Engineer: The target is bifunctional 4-hydroxy-2-oxoglutarate aldolase/2-dehydro-3-deoxy-phosphogluconate aldolase from Bacillales.

Target sequence: MAVLEKIKDHKMIGILRGYDTDDAVKIVDTLVQNDFRVIEVALNSPNAKETLRALKKNFGNDITLGAGTVLTVEDAKACIDIGVEFLLAPVYGKAVLEFANEQGILYIPGCYTPTEIYDAHMAGAKMIKVFPAGQLGSAYIKDVLAPMNDLVLLPTGGVSADNINTFFEVGAAAVGINSALVPSNRTVDEALVEEINERVQKLKGKVE

Starting minibinder sequence: MIEEFRRQLEYVDADEDSLDEEELAFFLMRATHPDASGEEAFAVMYAFLENNSDAQLLRRAKDALRERLQ

Analyst: Every binding outcome here is computed from predicted structures, so neither structures nor outcomes are measurements.

Engineer: I'm thinking about p.Phe42Ala for the binder. Is it worth it?

Analyst: Probably, yes. A gain in binding is predicted. In binder helix 3, Phe42 lies against target Thr69, Leu71, Pro90 and Val91, whereas alanine only grazes Leu71 and Val91. Binder Tyr46 loses target Asn44, but binder Asp20 and Glu21 now meet target Arg17, with Asp20 forming a salt bridge. Removing the bulky ring may let the binder settle better. The substitution is carried forward.

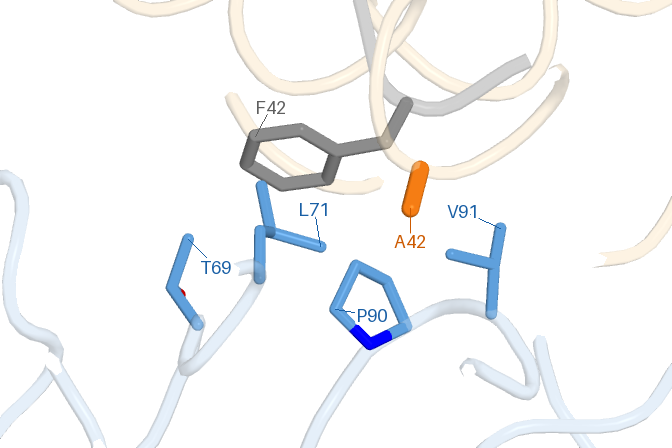
Close-up of p.Phe42Ala, with the old side chain gray, the new one orange, and target Thr69, Leu71, Pro90 and Val91 blue. Throughout, dashed lines are the polar contacts of just the one model drawn; the text counts only contacts that most of the models share.

Engineer: Does p.Arg7Lys hurt binding?

Analyst: No, predicted binding is essentially unchanged. Arg7, in binder helix 1, only brushes target Gln135 and Leu136. Lysine keeps the positive charge and a faint contact with Gln135, so little seems to be at stake. Arginine stays.

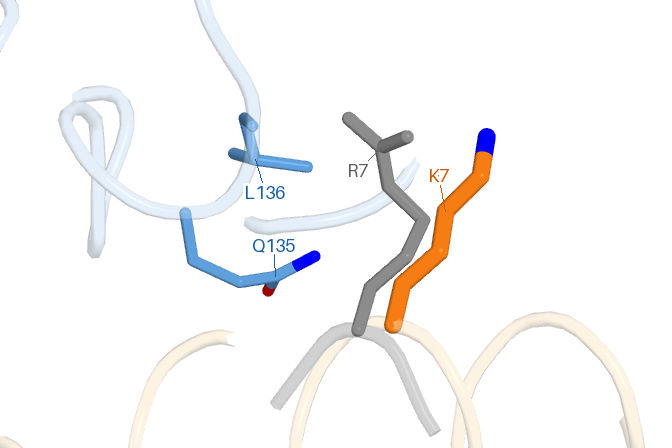
The p.Arg7Lys substitution beside target Gln135 and Leu136.

Engineer: How does the p.Glu23Asp mutant fare against the best design so far?

Analyst: It fares worse in the predictions. Glu23, in binder helix 2, rests against target Phe131 and Gly157, while aspartate keeps only Phe131. The charge is the same but the side chain is one carbon shorter, which suggests that reach matters here. Glutamate stays.

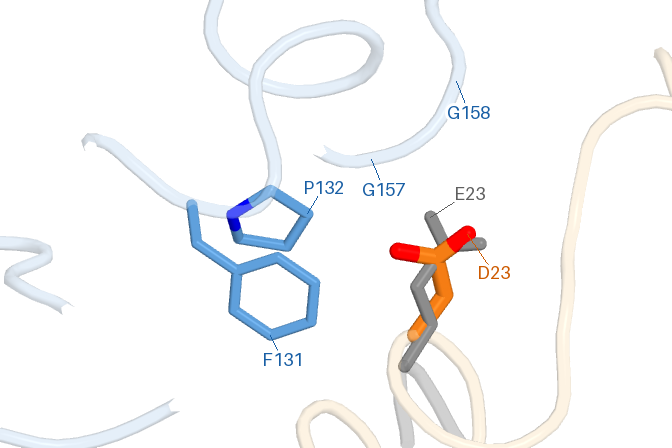
The p.Glu23Asp substitution with target Phe131, Pro132, Gly157 and Gly158.

Engineer: In which direction does p.Asp20Asn shift affinity?

Analyst: Neither; predicted affinity is about the same. This binder loop residue still lies against target Arg17, but trades its salt bridge for a hydrogen bond to target Asn178. Binder Glu21 takes up a salt bridge with Arg17, and binder Glu23 hydrogen-bonds to the backbone of target Gly158, while binder Met45 loses target Leu71. The gains and losses plausibly cancel. Aspartate is retained.

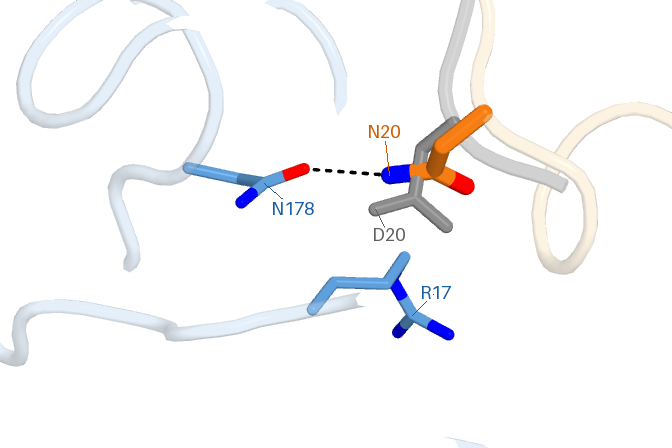
The p.Asp20Asn substitution with target Arg17 and Asn178.

Engineer: Is it true, as my colleague thinks, that the p.Glu21Gln mutant binds more poorly than the best design so far?

Analyst: No, modelled binding is comparable. At this position in binder helix 2, both side chains lean on target Arg17 and hydrogen-bond to target Asn44. A neutral amide of similar shape can apparently do the acid's job. Glutamate remains.

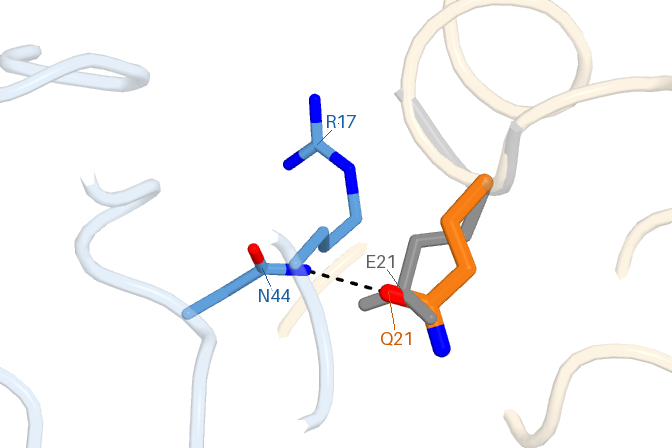
The p.Glu21Gln substitution with target Arg17 and Asn44.

Engineer: Is p.Arg30Phe worth making?

Analyst: Probably not; binding is predicted to fall sharply. Arg30, in binder helix 2, lies against target Tyr112. The mutant cannot be placed reliably on the target, so its contacts offer no explanation. A rigid, nonpolar ring may be a poor replacement for a flexible, positive side chain, which can interact favorably with an aromatic face. Arginine stays.

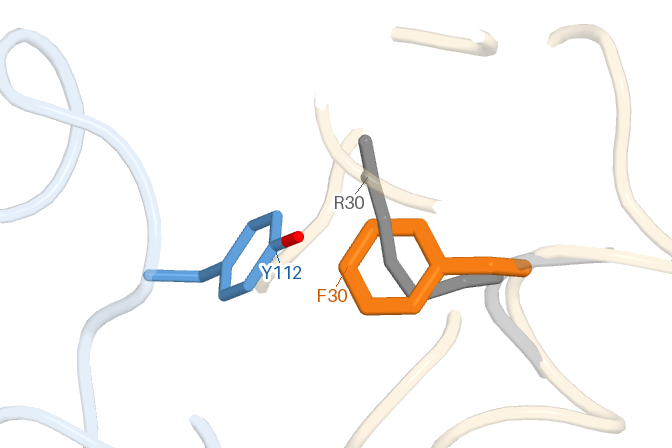
The p.Arg30Phe mutant laid onto the earlier design's pose, with target Tyr112.

Engineer: Does p.Phe27Ser hurt binding?

Analyst: Yes, it hurts predicted binding badly. Phe27, in binder helix 2, covers target Pro132 and Gln135. Serine makes a hydrogen bond to Gln135 but gives up that packing. Aromatic rings sit well against proline, and a small hydroxyl probably cannot make up for the lost surface. Phenylalanine is kept.

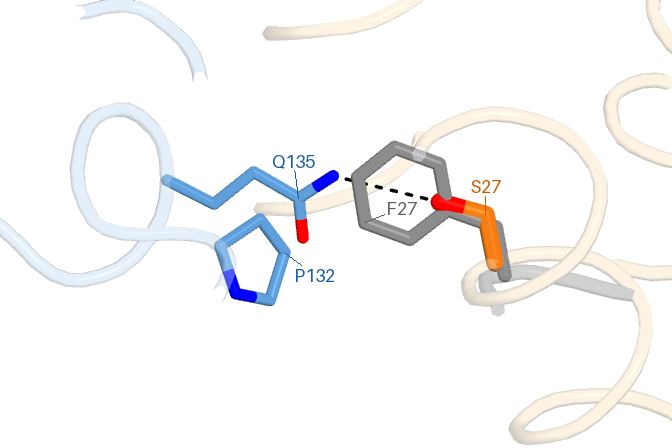
The p.Phe27Ser substitution with target Pro132 and Gln135.

Engineer: Briefly, how does the p.Glu23Tyr mutant compare with the best design so far?

Analyst: It is predicted to fare far worse. Binder Glu23 fits against target Phe131 and Gly157, but with tyrosine no trustworthy bound arrangement emerges. Either the added bulk or the lost charge could be responsible. Together with the aspartate result, this suggests a site that is particular about size and shape. Glutamate stays.

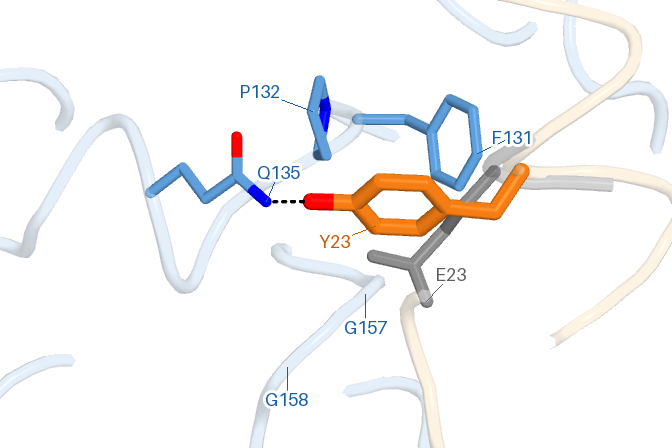
The p.Glu23Tyr substitution with target Phe131, Pro132, Gln135, Gly157 and Gly158.

Engineer: Predict which way p.Ala41Ser moves affinity.

Analyst: Neither way; affinity is expected to hold roughly steady. In binder helix 3, alanine and serine both nestle against target Val91. There seems to be room for the hydroxyl, but it gains no hydrogen bond to the target. Alanine remains.

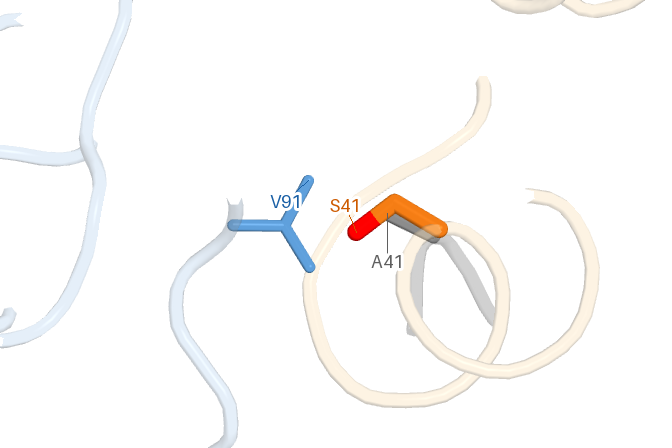
The p.Ala41Ser substitution beside target Val91.

Engineer: My colleague thinks the p.Phe27Arg mutant binds less well than the best design so far. Is that so?

Analyst: Yes, the prediction agrees with your colleague. Arginine hydrogen-bonds to target Gln135 but loses the ring's packing against that residue and Pro132. Binder Gln8 also loses its hydrogen bond to target Tyr112 and its packing against Gln135, and binder Glu23 loses target Gly157. The penalty is smaller than with serine, but both results suggest that packing is worth more here than a hydrogen bond. Phenylalanine stays.

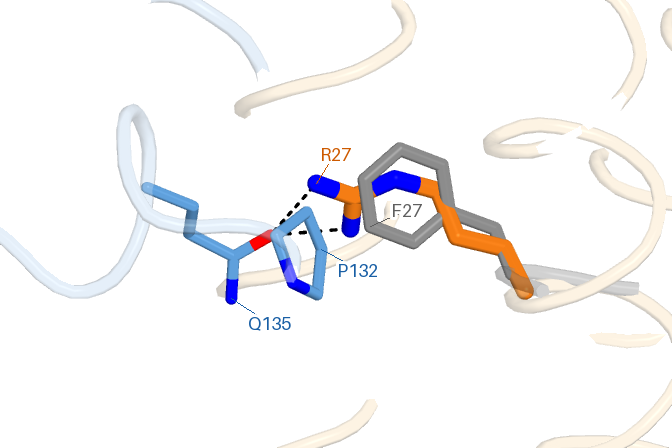
The p.Phe27Arg substitution with target Pro132 and Gln135.

Engineer: I'm considering p.Tyr11Ser. Is it worthwhile?

Analyst: Probably not; a large fall in binding is predicted. Tyr11, in binder helix 1, lies over target Gly134 and Gln135, while serine makes no lasting contact. Glycine leaves backbone exposed for a broad ring to cover, and serine is probably too short to reach it. Binder Glu4 and Gln8 also lose their hydrogen bonds to target Tyr112, and Glu4 its packing there, so tyrosine may steady the whole helix against the target. It is kept.

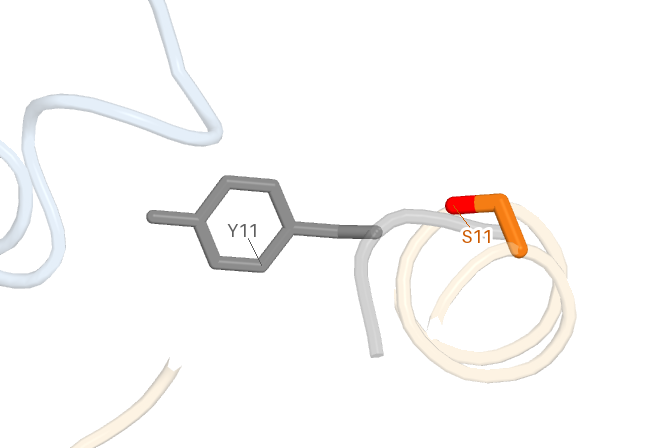
The p.Tyr11Ser site, with the old binder laid onto the new pose and no target residue close enough to draw.

Engineer: Does p.Leu57Pro weaken binding?

Analyst: Yes, computed binding is far weaker. Neither side chain at this position in binder helix 4 keeps in contact with the target, so the effect is probably indirect. Proline lacks the backbone hydrogen a helix needs and may distort the fold. Binder Arg30 gains a salt bridge with target Glu116, but binder Tyr11 loses target Gly134, and target Tyr112 loses packing from binder Glu4 and a hydrogen bond from binder Gln8. Leucine stays.

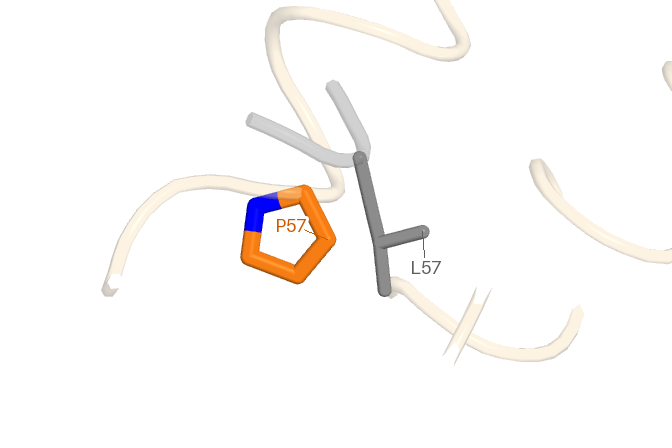
The p.Leu57Pro site, with the old binder laid onto the new pose and no target residue near enough to show.

Engineer: How does the p.Glu4Phe mutant fare beside the best design so far?

Analyst: It fares worse, by prediction. Glu4, in binder helix 1, both rests against target Tyr112 and hydrogen-bonds to it. Phenylalanine cannot make that bond and only skims the tyrosine. Binder Asp20 gains a hydrogen bond to target Asn178, which apparently does not compensate. Glutamate is retained.

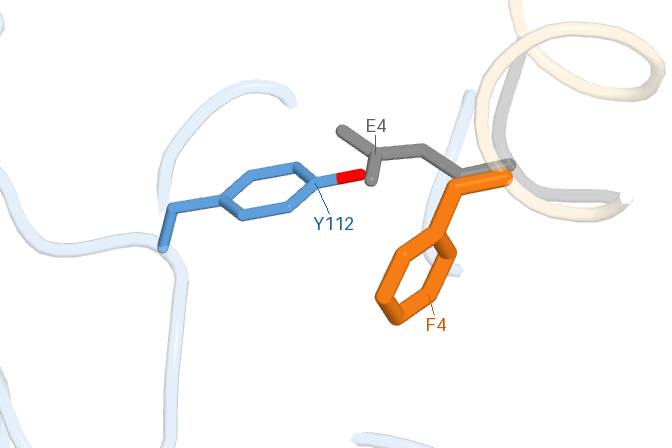
The p.Glu4Phe substitution beside target Tyr112.

Engineer: Which way does p.Arg30Tyr shift affinity?

Analyst: Downward; affinity is predicted to drop, though less than with phenylalanine. Like arginine, tyrosine sits against target Tyr112, and binder Glu4 gains a hydrogen bond to target Gln135. However, binder Asp20 loses its packing and salt bridge with target Arg17, and binder Met45 loses target Leu71. Since both rings do worse, arginine's charge or flexibility may help seat the wider interface. Arginine stays.

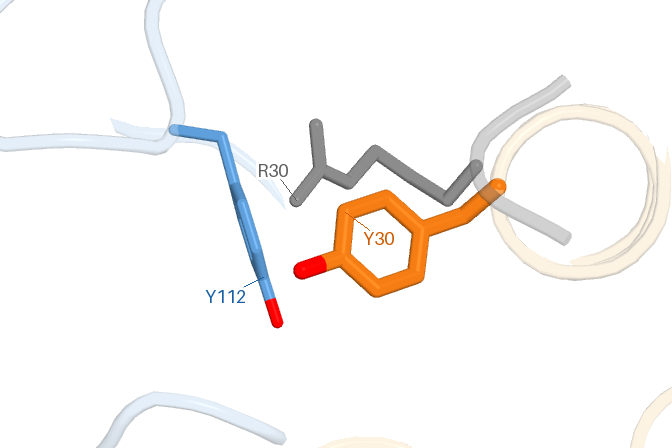
The p.Arg30Tyr substitution beside target Tyr112.

Engineer: Does the p.Glu39Asp mutant bind more poorly than the best design so far, as my colleague suspects?

Analyst: No, it is predicted to bind more strongly. From binder helix 3, either acid hydrogen-bonds to the backbone of target Lys94 and Ala95, and backbone amides are good partners for a carboxylate. Aspartate also tucks against Lys94, so the shorter side chain may give a snugger fit while preserving those bonds. It is carried forward alongside p.Phe42Ala.

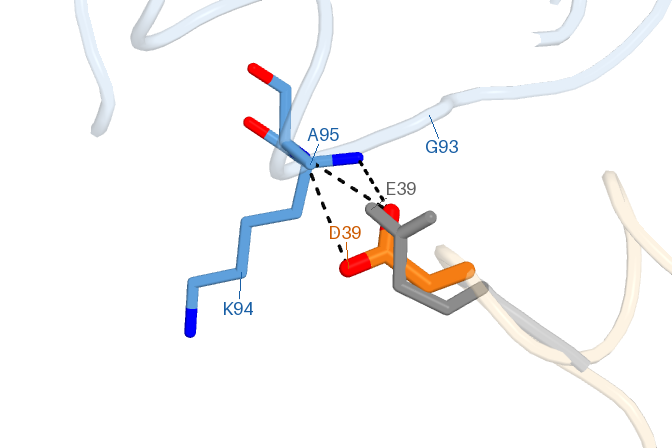
The p.Glu39Asp substitution with target Gly93, Lys94 and Ala95.

Engineer: Would p.Met45Lys be worth it?

Analyst: Probably not; predicted binding falls steeply. Met45, in binder helix 3, sits on a nonpolar patch formed by target Leu71, Pro90 and Val91. Lysine only grazes target Pro90 and Phe131, and the binder shifts position. Binder Tyr46 picks up target Thr69 and Pro90, but binder Asp20 and Glu21 lose their packing against target Arg17, and the Asp20 salt bridge goes too. The cost of burying a charge on that patch is a likely cause. Methionine stays.

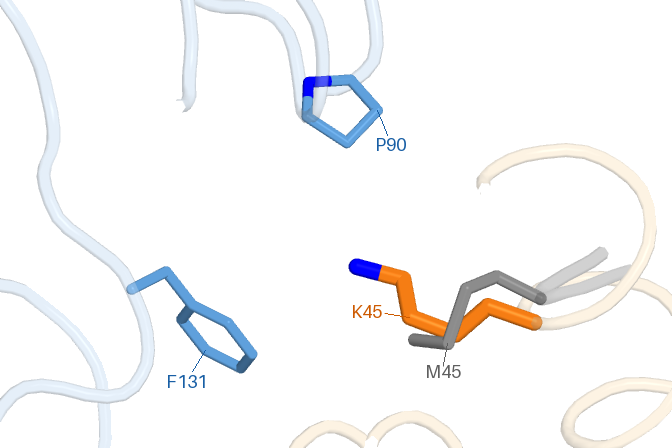
The p.Met45Lys substitution with target Pro90 and Phe131, the old binder laid onto the new pose.

Engineer: Does p.Asp15Asn hurt binding?

Analyst: No, it is predicted to help. The substitution removes a negative charge from a binder loop, but neither side chain makes a persistent contact with the target, so the contacts do not explain the gain. It is carried forward.

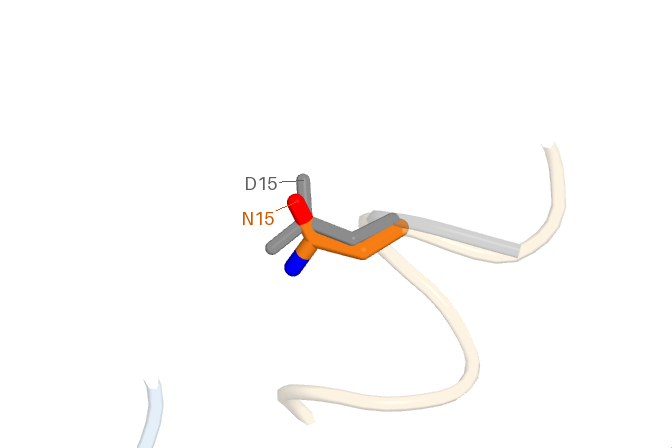
The p.Asp15Asn site, with no target residue close enough to draw.

Engineer: Which design is best overall?

Analyst: The one combining p.Phe42Ala, p.Glu39Asp and p.Asp15Asn. It is predicted to bind far better than the starting design, and its interface is modelled with confidence.

Final sequence: MIEEFRRQLEYVDANEDSLDEEELAFFLMRATHPDASGDEAAAVMYAFLENNSDAQLLRRAKDALRERLQ

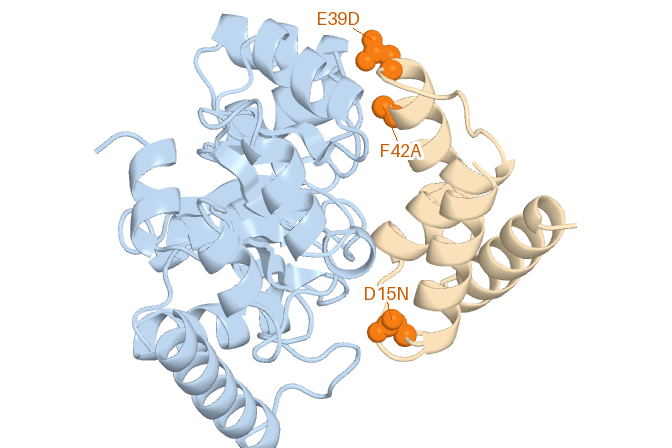
The whole final complex, with the target pale blue, the binder pale orange, and side chains that differ from the start as orange spheres.

Engineer: What does this target want from a binder?

Analyst: The predictions favor aromatic and nonpolar packing supported by well-placed polar groups. Binder Tyr11 and Phe27 supply rings to cover target Pro132, Gly134 and Gln135. Binder Phe26 lies against target Val91, Tyr112, Phe131 and Pro132, though no mutant tests it. The target patch of Leu71, Pro90 and Val91 favors nonpolar methionine at binder position 45, with alanine preferred to phenylalanine at 42 and either alanine or serine at 41.

Among the binder's polar residues, the predictions favor glutamate's reach at 23, the shorter aspartate at 39 facing the backbone of target Lys94 and Ala95, and arginine at 30 against target Tyr112. Glutamate is preferred to phenylalanine at 4, although it is not among the final design's steady contacts. Binder Asp20, Glu21 and Glu22 gather around target Arg17. Either of the first two tolerates a change to its amide, while the untested Glu22 forms salt bridges with target Arg17 and Lys129. Asparagine is favored at binder position 15 for reasons that remain unclear.

The changes predicted to cost binding are serine in place of the binder's rings at 11 or 27, arginine at 27, lysine at 45, aspartate at 23, the aromatic replacements tried at 4, 23 and 30, and proline at 57 within helix 4. A new hydrogen bond or salt bridge does not by itself mean a predicted gain, especially when existing packing is lost.